# Mutating a Minibinder Against an ACT Domain-Containing Protein

The target was an ACT domain-containing protein from Bacillota, or possibly one domain of it. Its site spanned several strands and adjoining loops, mixing hydrophobic, polar and charged side chains.

Target sequence: MLINQLSVFIQNKKGHLSKITKVLKDADVDIRAISVFDSAEFGILRIVVDKPEIGAEALKAAGHVVKQSYVLAVDPSDKIGSLYDIFTLLSENDVNVEYVYSFVMPSNQGSPLIILKADDQEKALALLSASDFNLIPKELVYNAH

The starting design, a 63-residue minibinder, met this site with its first two helices and the loop between them.

Starting sequence: SVPEKVSKFIKENQDTPSEKIFEIVVFYYKGDLDSAKKIASSLNSKESELVKELLEILKIDKN

Computed backbone of the complex, before any changes:
């Protein structure tokens, strides 16, 4: 099942990331993964958290523009070429990867994981589920202590 | 200023558009007009009218 990622539209001003992360901190929302897609004036802050609905409401209440996007968490393993194999599986089946970013969980210590967003997430889920690659269940991402 | 108009547009339309509206803006300000135009042309009909206003604010030429 897909993970609920928060996508926050940001204007590049001093302290903007600190303000957003403080809102999450004050709402008792813990960050699992984070990525910035930015430019000189604006960016998108992509955040996976333990409590996405609470995080989205807290950010909206603080005046931020937030969207919820549904993503996959994939364990590429530690073998060389695993990312190539994942992307090749998807591209050979007409699934475009829109973005990826990495993260680490305590329960998967020392082994990086990836957040993956495809244009056809249901097809990406089906292809990866039928493969030898491990999908990380959303419950493990949300409940990682 | 144009950044202020963009911020106002995004805030005023926050209930409707997907994250792709965010991507159009960020690609524009990265200088990647081709990616911004490609995303804009891929949007569904409900987002298409909203994006026309955004493209006008950004002065993205269809040529």
């Amino acid at each position: 099942m897909l993970i609920n990622q928060l996508s926050v539209f940001i204007q590049n001003k001093k302290g903007h990331l600190s303000k957003i992360t403080k809102v999450l901190k004050d709402a008792d929302v813990d960050i699992r993964a984070i990525s910035v897609f930015d430019s000189a004036e604006f960016g998108i802050l992509r955040i996976v958290v333990d409590k996405p609905e609470i995080g989205a409401e807290a950010l909206k209440a603080a005046g931020h523009v937030v969207k919820q996007s549904y993503v996959l968490a994939v364990d590429p393993s530690d073998k060389i070429g695993s990312l190539y194999d994942i992307f090749t599986l998807l591209s050979e089946n007409d699934v475009n990867v829109e973005y990826v970013y990495s993260f680490v969980m305590p329960s998967n210590q020392g082994s990086p994981l990836i957040i993956l967003k495809a244009d056809d997430q249901e097809k990406a889920l089906a292809l990866l589920s039928a493969s030898d690659f491990n999908l990380i269940p959303k419950e493990l991402v949300y409940n990682a202590h | 200023s144009v950044p202020e108009k963009v911020s106002k547009f995004i805030k005023e339309n926050q209930d409707t558009p997907s994250e792709k509206i965010f991507e159009i803006v960020v690609f524009y300000y990265k200088g990647d007009l081709d990616s911004a135009k490609k995303i804009a042309s891929s949007l569904n009909s409900k987002e298409s009218e909203l994006v026309k206003e955004l493209l006008e604010i950004l002065k993205i030429d269809k040529n």

Each mutant was made from the best design so far, and every mutation was in the binder. All structures and changes in binding described here were predicted by computation, not measured.

## 1. Y29F

Y29F left predicted affinity about the same and was not kept. Either ring, projecting from helix 2, lay against target E41 and F42, suggesting that the tyrosine hydroxyl added little.

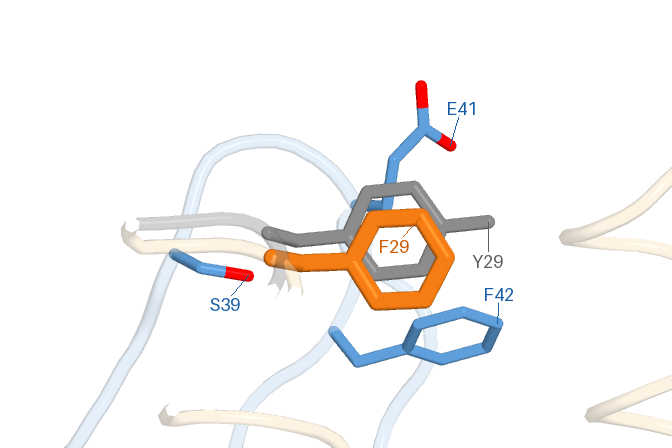
Y29F beside target S39, E41 and F42, with the old side chain gray, the new one orange and target residues blue. These views use one predicted model apiece and draw its polar contacts as dashes; a bond that most other predictions lack is treated as absent in the text.

## 2. E23R and F27H

Together, E23R and F27H were predicted to impair binding severely. Binder E23 had formed a salt bridge with target R46, and binder F27 had rested on target F37. The mutant could not be placed reliably. Charge repulsion and a more polar ring were both plausible causes.

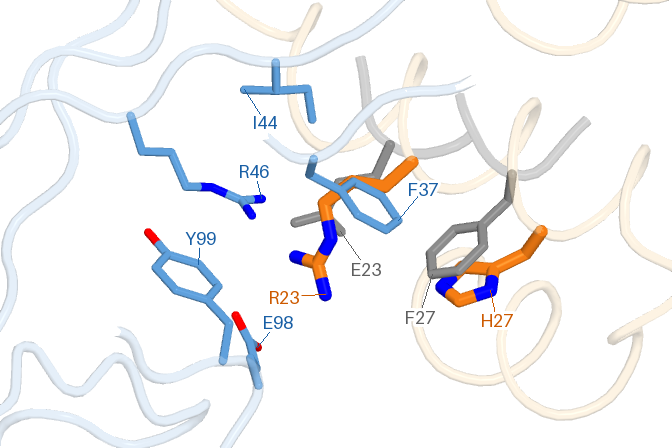
E23R and F27H overlaid on the earlier complex, near target F37, I44 and R46.

## 3. E19L

E19L gave a poorer predicted binder. The glutamate, in helix 2, had hydrogen-bonded to target S7 and S69 and paired with target R46. Leucine touched target K67 instead, which apparently did not make up for those polar bonds.

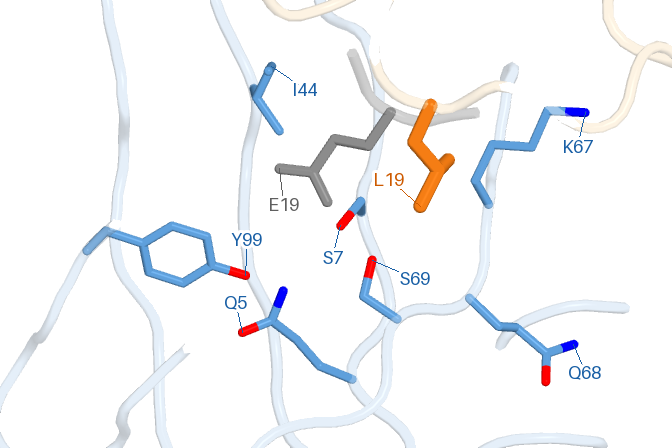
E19L among target S7, K67 and S69.

## 4. V26T and Y29F

With V26T and Y29F, predicted affinity was far lower, and no dependable complex emerged. Binder V26 had nestled among target F37, D38, F42, G43 and I44. Since Y29F alone was tolerated, the likelier cause was threonine, which resembles valine in shape but would bring a hydroxyl into largely nonpolar surroundings.

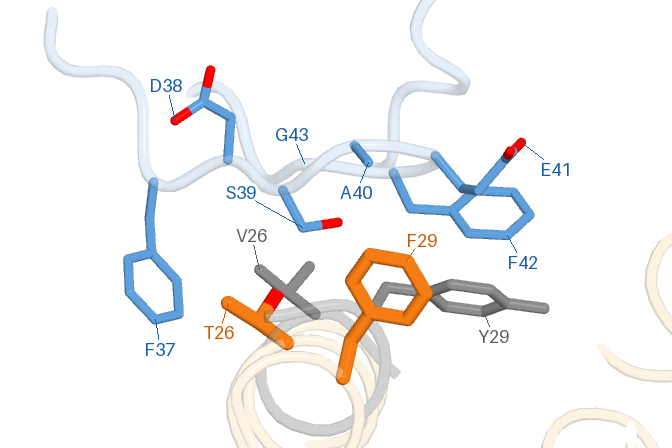
V26T and Y29F superimposed on the earlier complex, near target F37, E41 and F42.

## 5. K20E and V26E

The mutant carrying K20E and V26E was much less likely to bind, by the model, and its placement was uncertain. K20E reversed the charge that had paired with target E98, while V26E would bury a carboxylate near target F37 and I44. Either could have been costly.

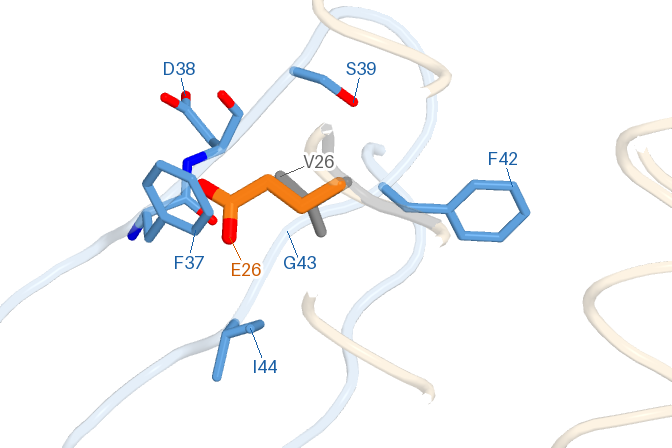
V26E overlaid on the earlier complex, among target F37, F42 and I44.

## 6. F22Y

F22Y made no appreciable difference to predicted binding and was set aside. Tyrosine preserved the contacts of this helix 2 position with target F9, I44, V65 and K67, so there seemed to be room for its hydroxyl, although binder I10 lost touch with target V65.

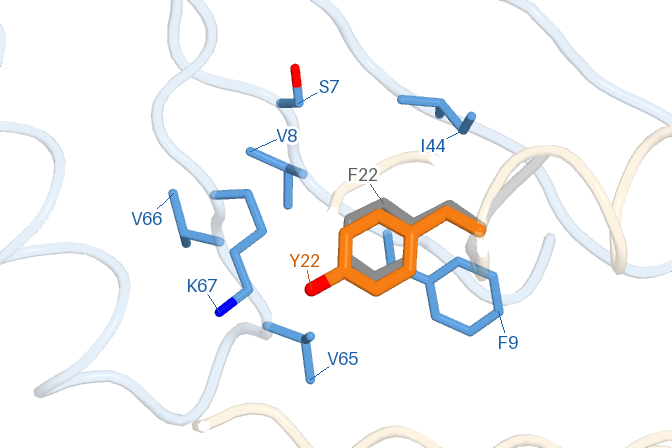
F22Y against target F9, I44, V65 and K67.

## 7. F22N

F22N was expected to reduce affinity sharply. No bound arrangement could be trusted, but the small, polar asparagine probably failed to cover target F9, I44 and V65 as either aromatic ring had.

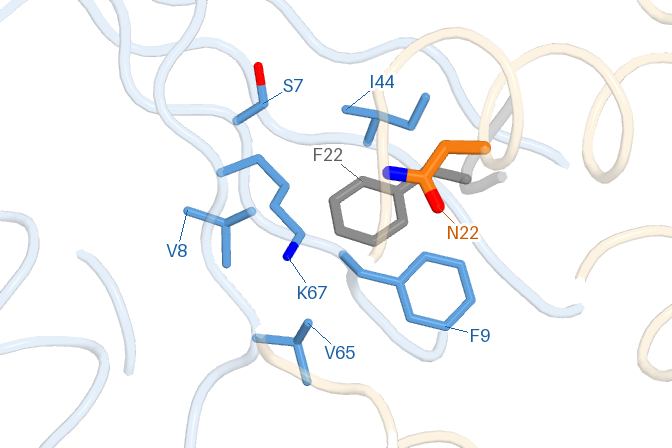
F22N laid over the earlier complex, near target F9, I44 and V65.

## 8. V26S

Predicted affinity was much lower with V26S. Of valine's target neighbors, serine retained only F37, and binder K30 also lost its packing against target D38 and S39. This single mutation supported the inference that position 26 needed nonpolar bulk.

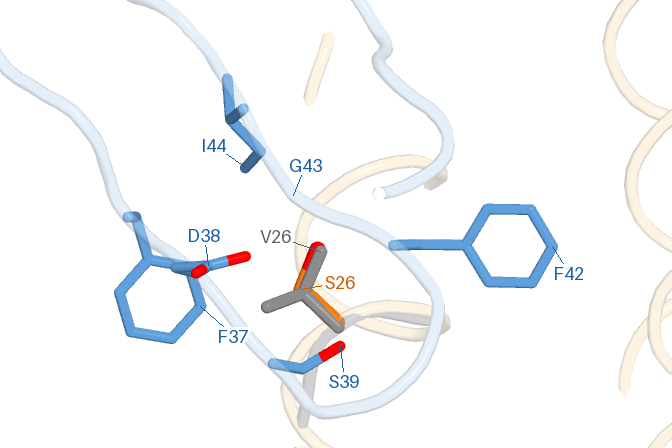
V26S with target F37, D38, F42 and I44.

## 9. V26A and K30V

Combining V26A with K30V produced a far poorer predicted binder, with no reliable bound structure. Binder K30 had lain along target F37, D38 and S39 and hydrogen-bonded to the D38 backbone. Shortening both side chains presumably stripped away packing and that bond, though their separate costs were unknown.

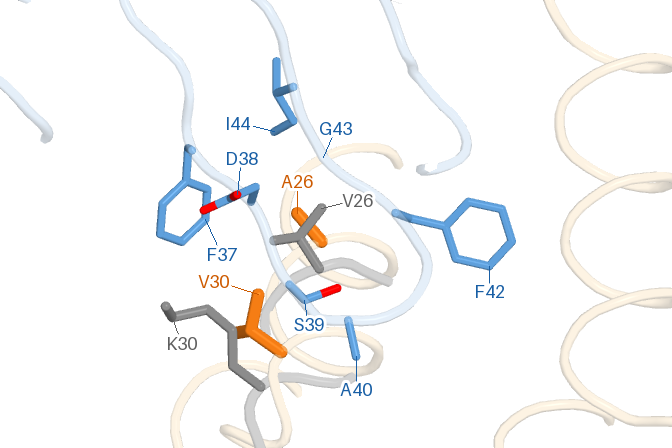
V26A and K30V overlaid on the earlier complex, near target F37, D38, S39 and F42.

## 10. E23G

E23G was predicted to impair binding greatly, leaving the binder's position unresolved. Glycine could supply neither the salt bridge to target R46 nor the contact with target I44, and its flexibility may also have destabilized helix 2.

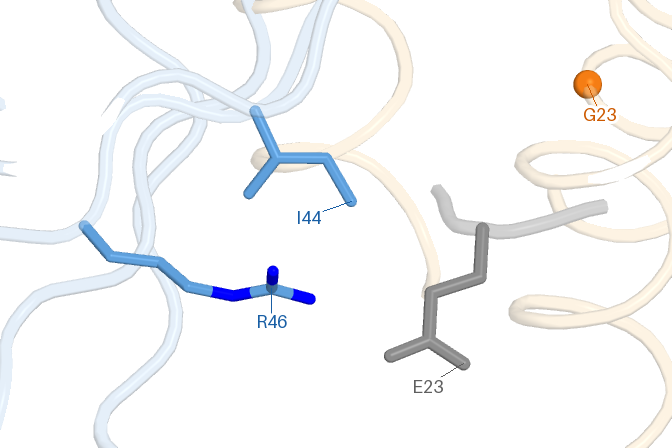
E23G superimposed on the earlier complex, beside target I44 and R46.

## 11. F22M

F22M was predicted to improve binding, and this mutant replaced the starting sequence as the best design so far. Methionine kept contact with target F9, I44 and K67, gave up target V65 and reached target S7. Its flexible, nonpolar chain may have fitted the strands better than a rigid ring. The gain came despite loss of the salt bridge between binder K20 and target E98.

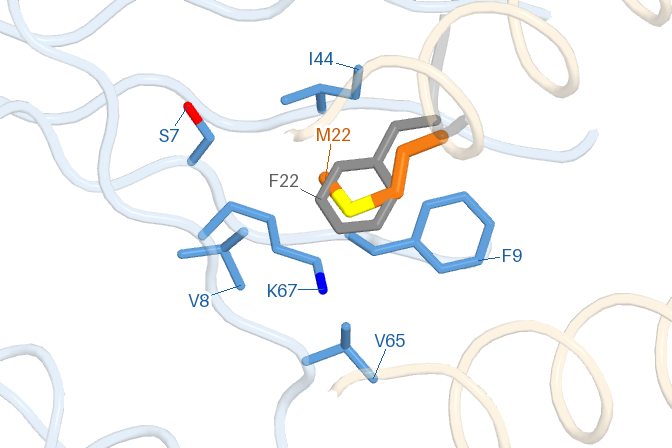
F22M among target S7, F9, I44 and K67.

## 12. S7R and Q14R

Adding S7R and Q14R left predicted affinity essentially unchanged, so the pair was dropped. In helix 1, binder S7 had hydrogen-bonded to target Q11, whereas arginine only grazed target Q11 and F42. In the loop, binder R14 retained glutamine's contact with target V65 and its backbone hydrogen bond to target K67.

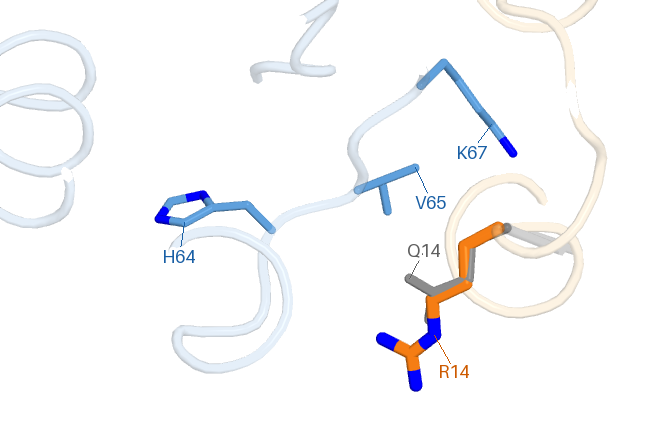
Q14R beside target H64, V65 and K67.

## 13. Q14R and P17I

Q14R with P17I was expected to enhance affinity, and both joined F22M in the best design so far. Binder R14 again preserved glutamine's contacts. Proline had merely brushed target Q68, but isoleucine made a backbone hydrogen bond to target K67, while binder T16 lost its own. Elsewhere, binder K20 regained target E98, and binder K11 lost its hold on target G63 and V65.

Replacing proline frees a backbone NH and may have let the loop settle differently, but neither mutation was tested alone.

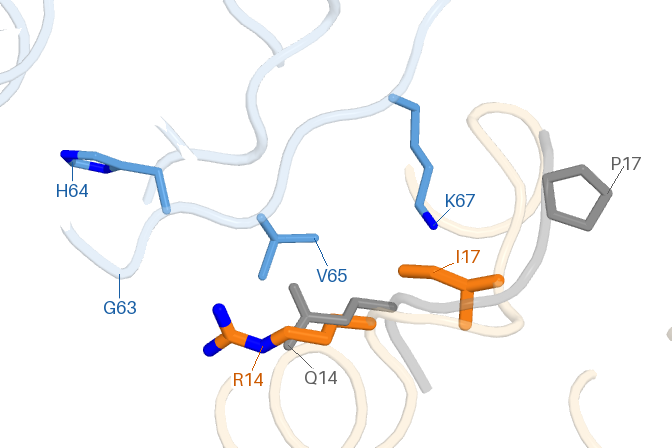
Q14R and P17I near target G63, V65 and K67.

## 14. K20T and E23Q

K20T and E23Q together made binding less likely, by the model. The salt bridges to target E98 and R46 both disappeared. Threonine found no lasting partner, while glutamine leaned on target F37 and I44. The lost attractions seemingly outweighed any relief from removing the charge of binder E23 near target E98.

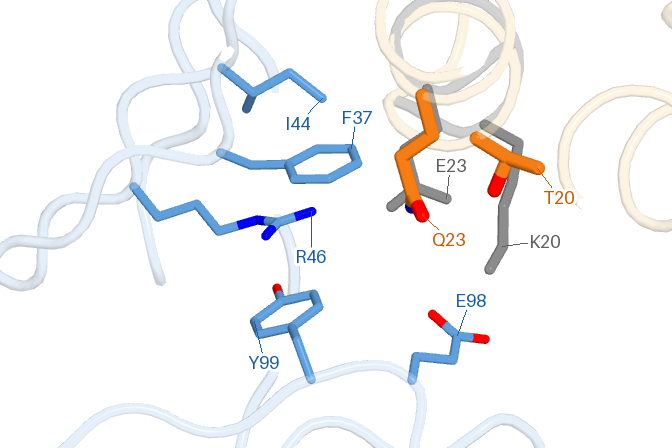
K20T and E23Q with target F37, I44, R46 and E98.

## 15. D15Q

D15Q was neither a better nor a poorer predicted binder and was not retained. Both side chains at this loop position only skimmed target K67, so the negative charge probably contributed little.

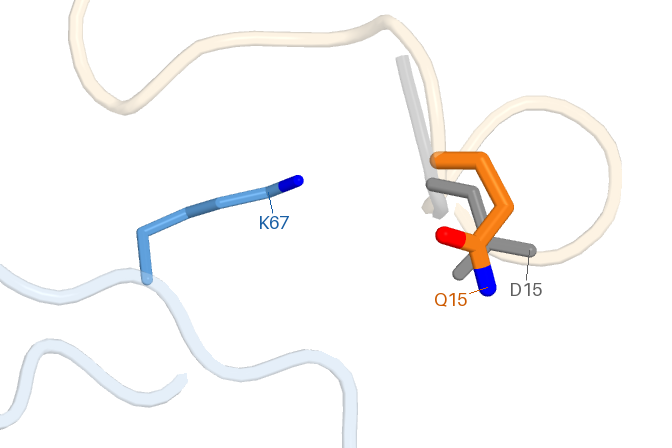
D15Q beside target K67.

## 16. S7R and Y29F

With S7R and Y29F, predicted affinity held steady, and neither was carried forward. Arginine traded serine's hydrogen bond to target Q11 for packing against it and stayed in contact with target F42. Binder F29 still met target E41 and F42, although binder V26 lost contact with the latter.

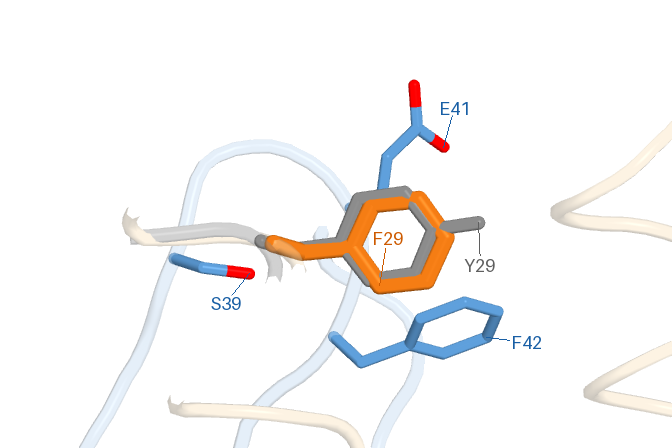
Y29F near target S39, E41 and F42.

## 17. K11E and K37R

K11E and K37R had little effect on predicted binding and were not adopted. Binder position 11 made only glancing contact with target V65 whichever charge it carried, and position 37, in helix 3, had no consistent target partner before or after.

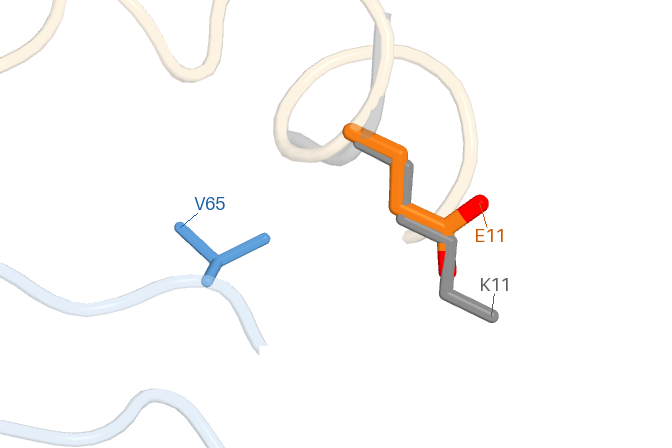
K11E beside target V65.

## The final design and what the target favors

The best design overall carried Q14R, P17I and F22M. Its predicted affinity was far higher than that of the starting design, and its interface was modelled with confidence.

Final sequence: SVPEKVSKFIKENRDTISEKIMEIVVFYYKGDLDSAKKIASSLNSKESELVKELLEILKIDKN

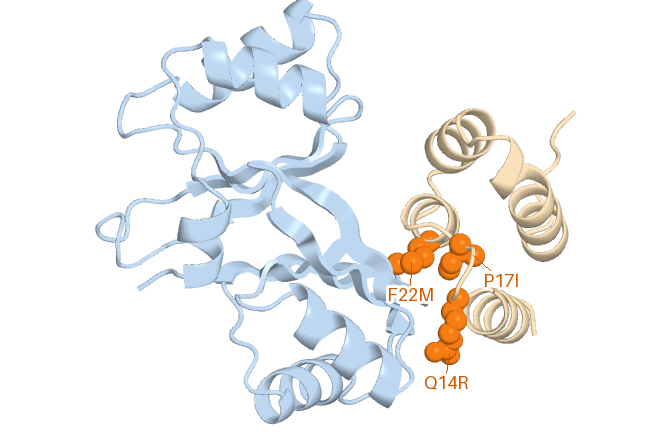
The final complex, with the target pale blue, the binder pale orange and the side chains that differ from the start as orange spheres.

The predictions favored an interface carried by helix 2, with a nonpolar center covering target F9, F37, F42 and I44. At binder position 22, methionine did best, aromatic rings were acceptable and small, polar asparagine fared badly. Position 26 favored valine: every mutant with a smaller, polar or charged replacement was a far poorer predicted binder, although only serine was tested alone.

Around that center, the predictions favored glutamates at binder positions 19 and 23, both paired with target R46, and argued against removing or reversing their charge. Binder K20, F27 and K30 also seemed worth keeping, though each was changed only alongside another residue.

In the binder's loop, R14 and I17 were favored as a pair, with backbone hydrogen bonds to target K67. Binder positions 7, 11, 15, 29 and 37 tolerated the substitutions tried but offered no predicted gain.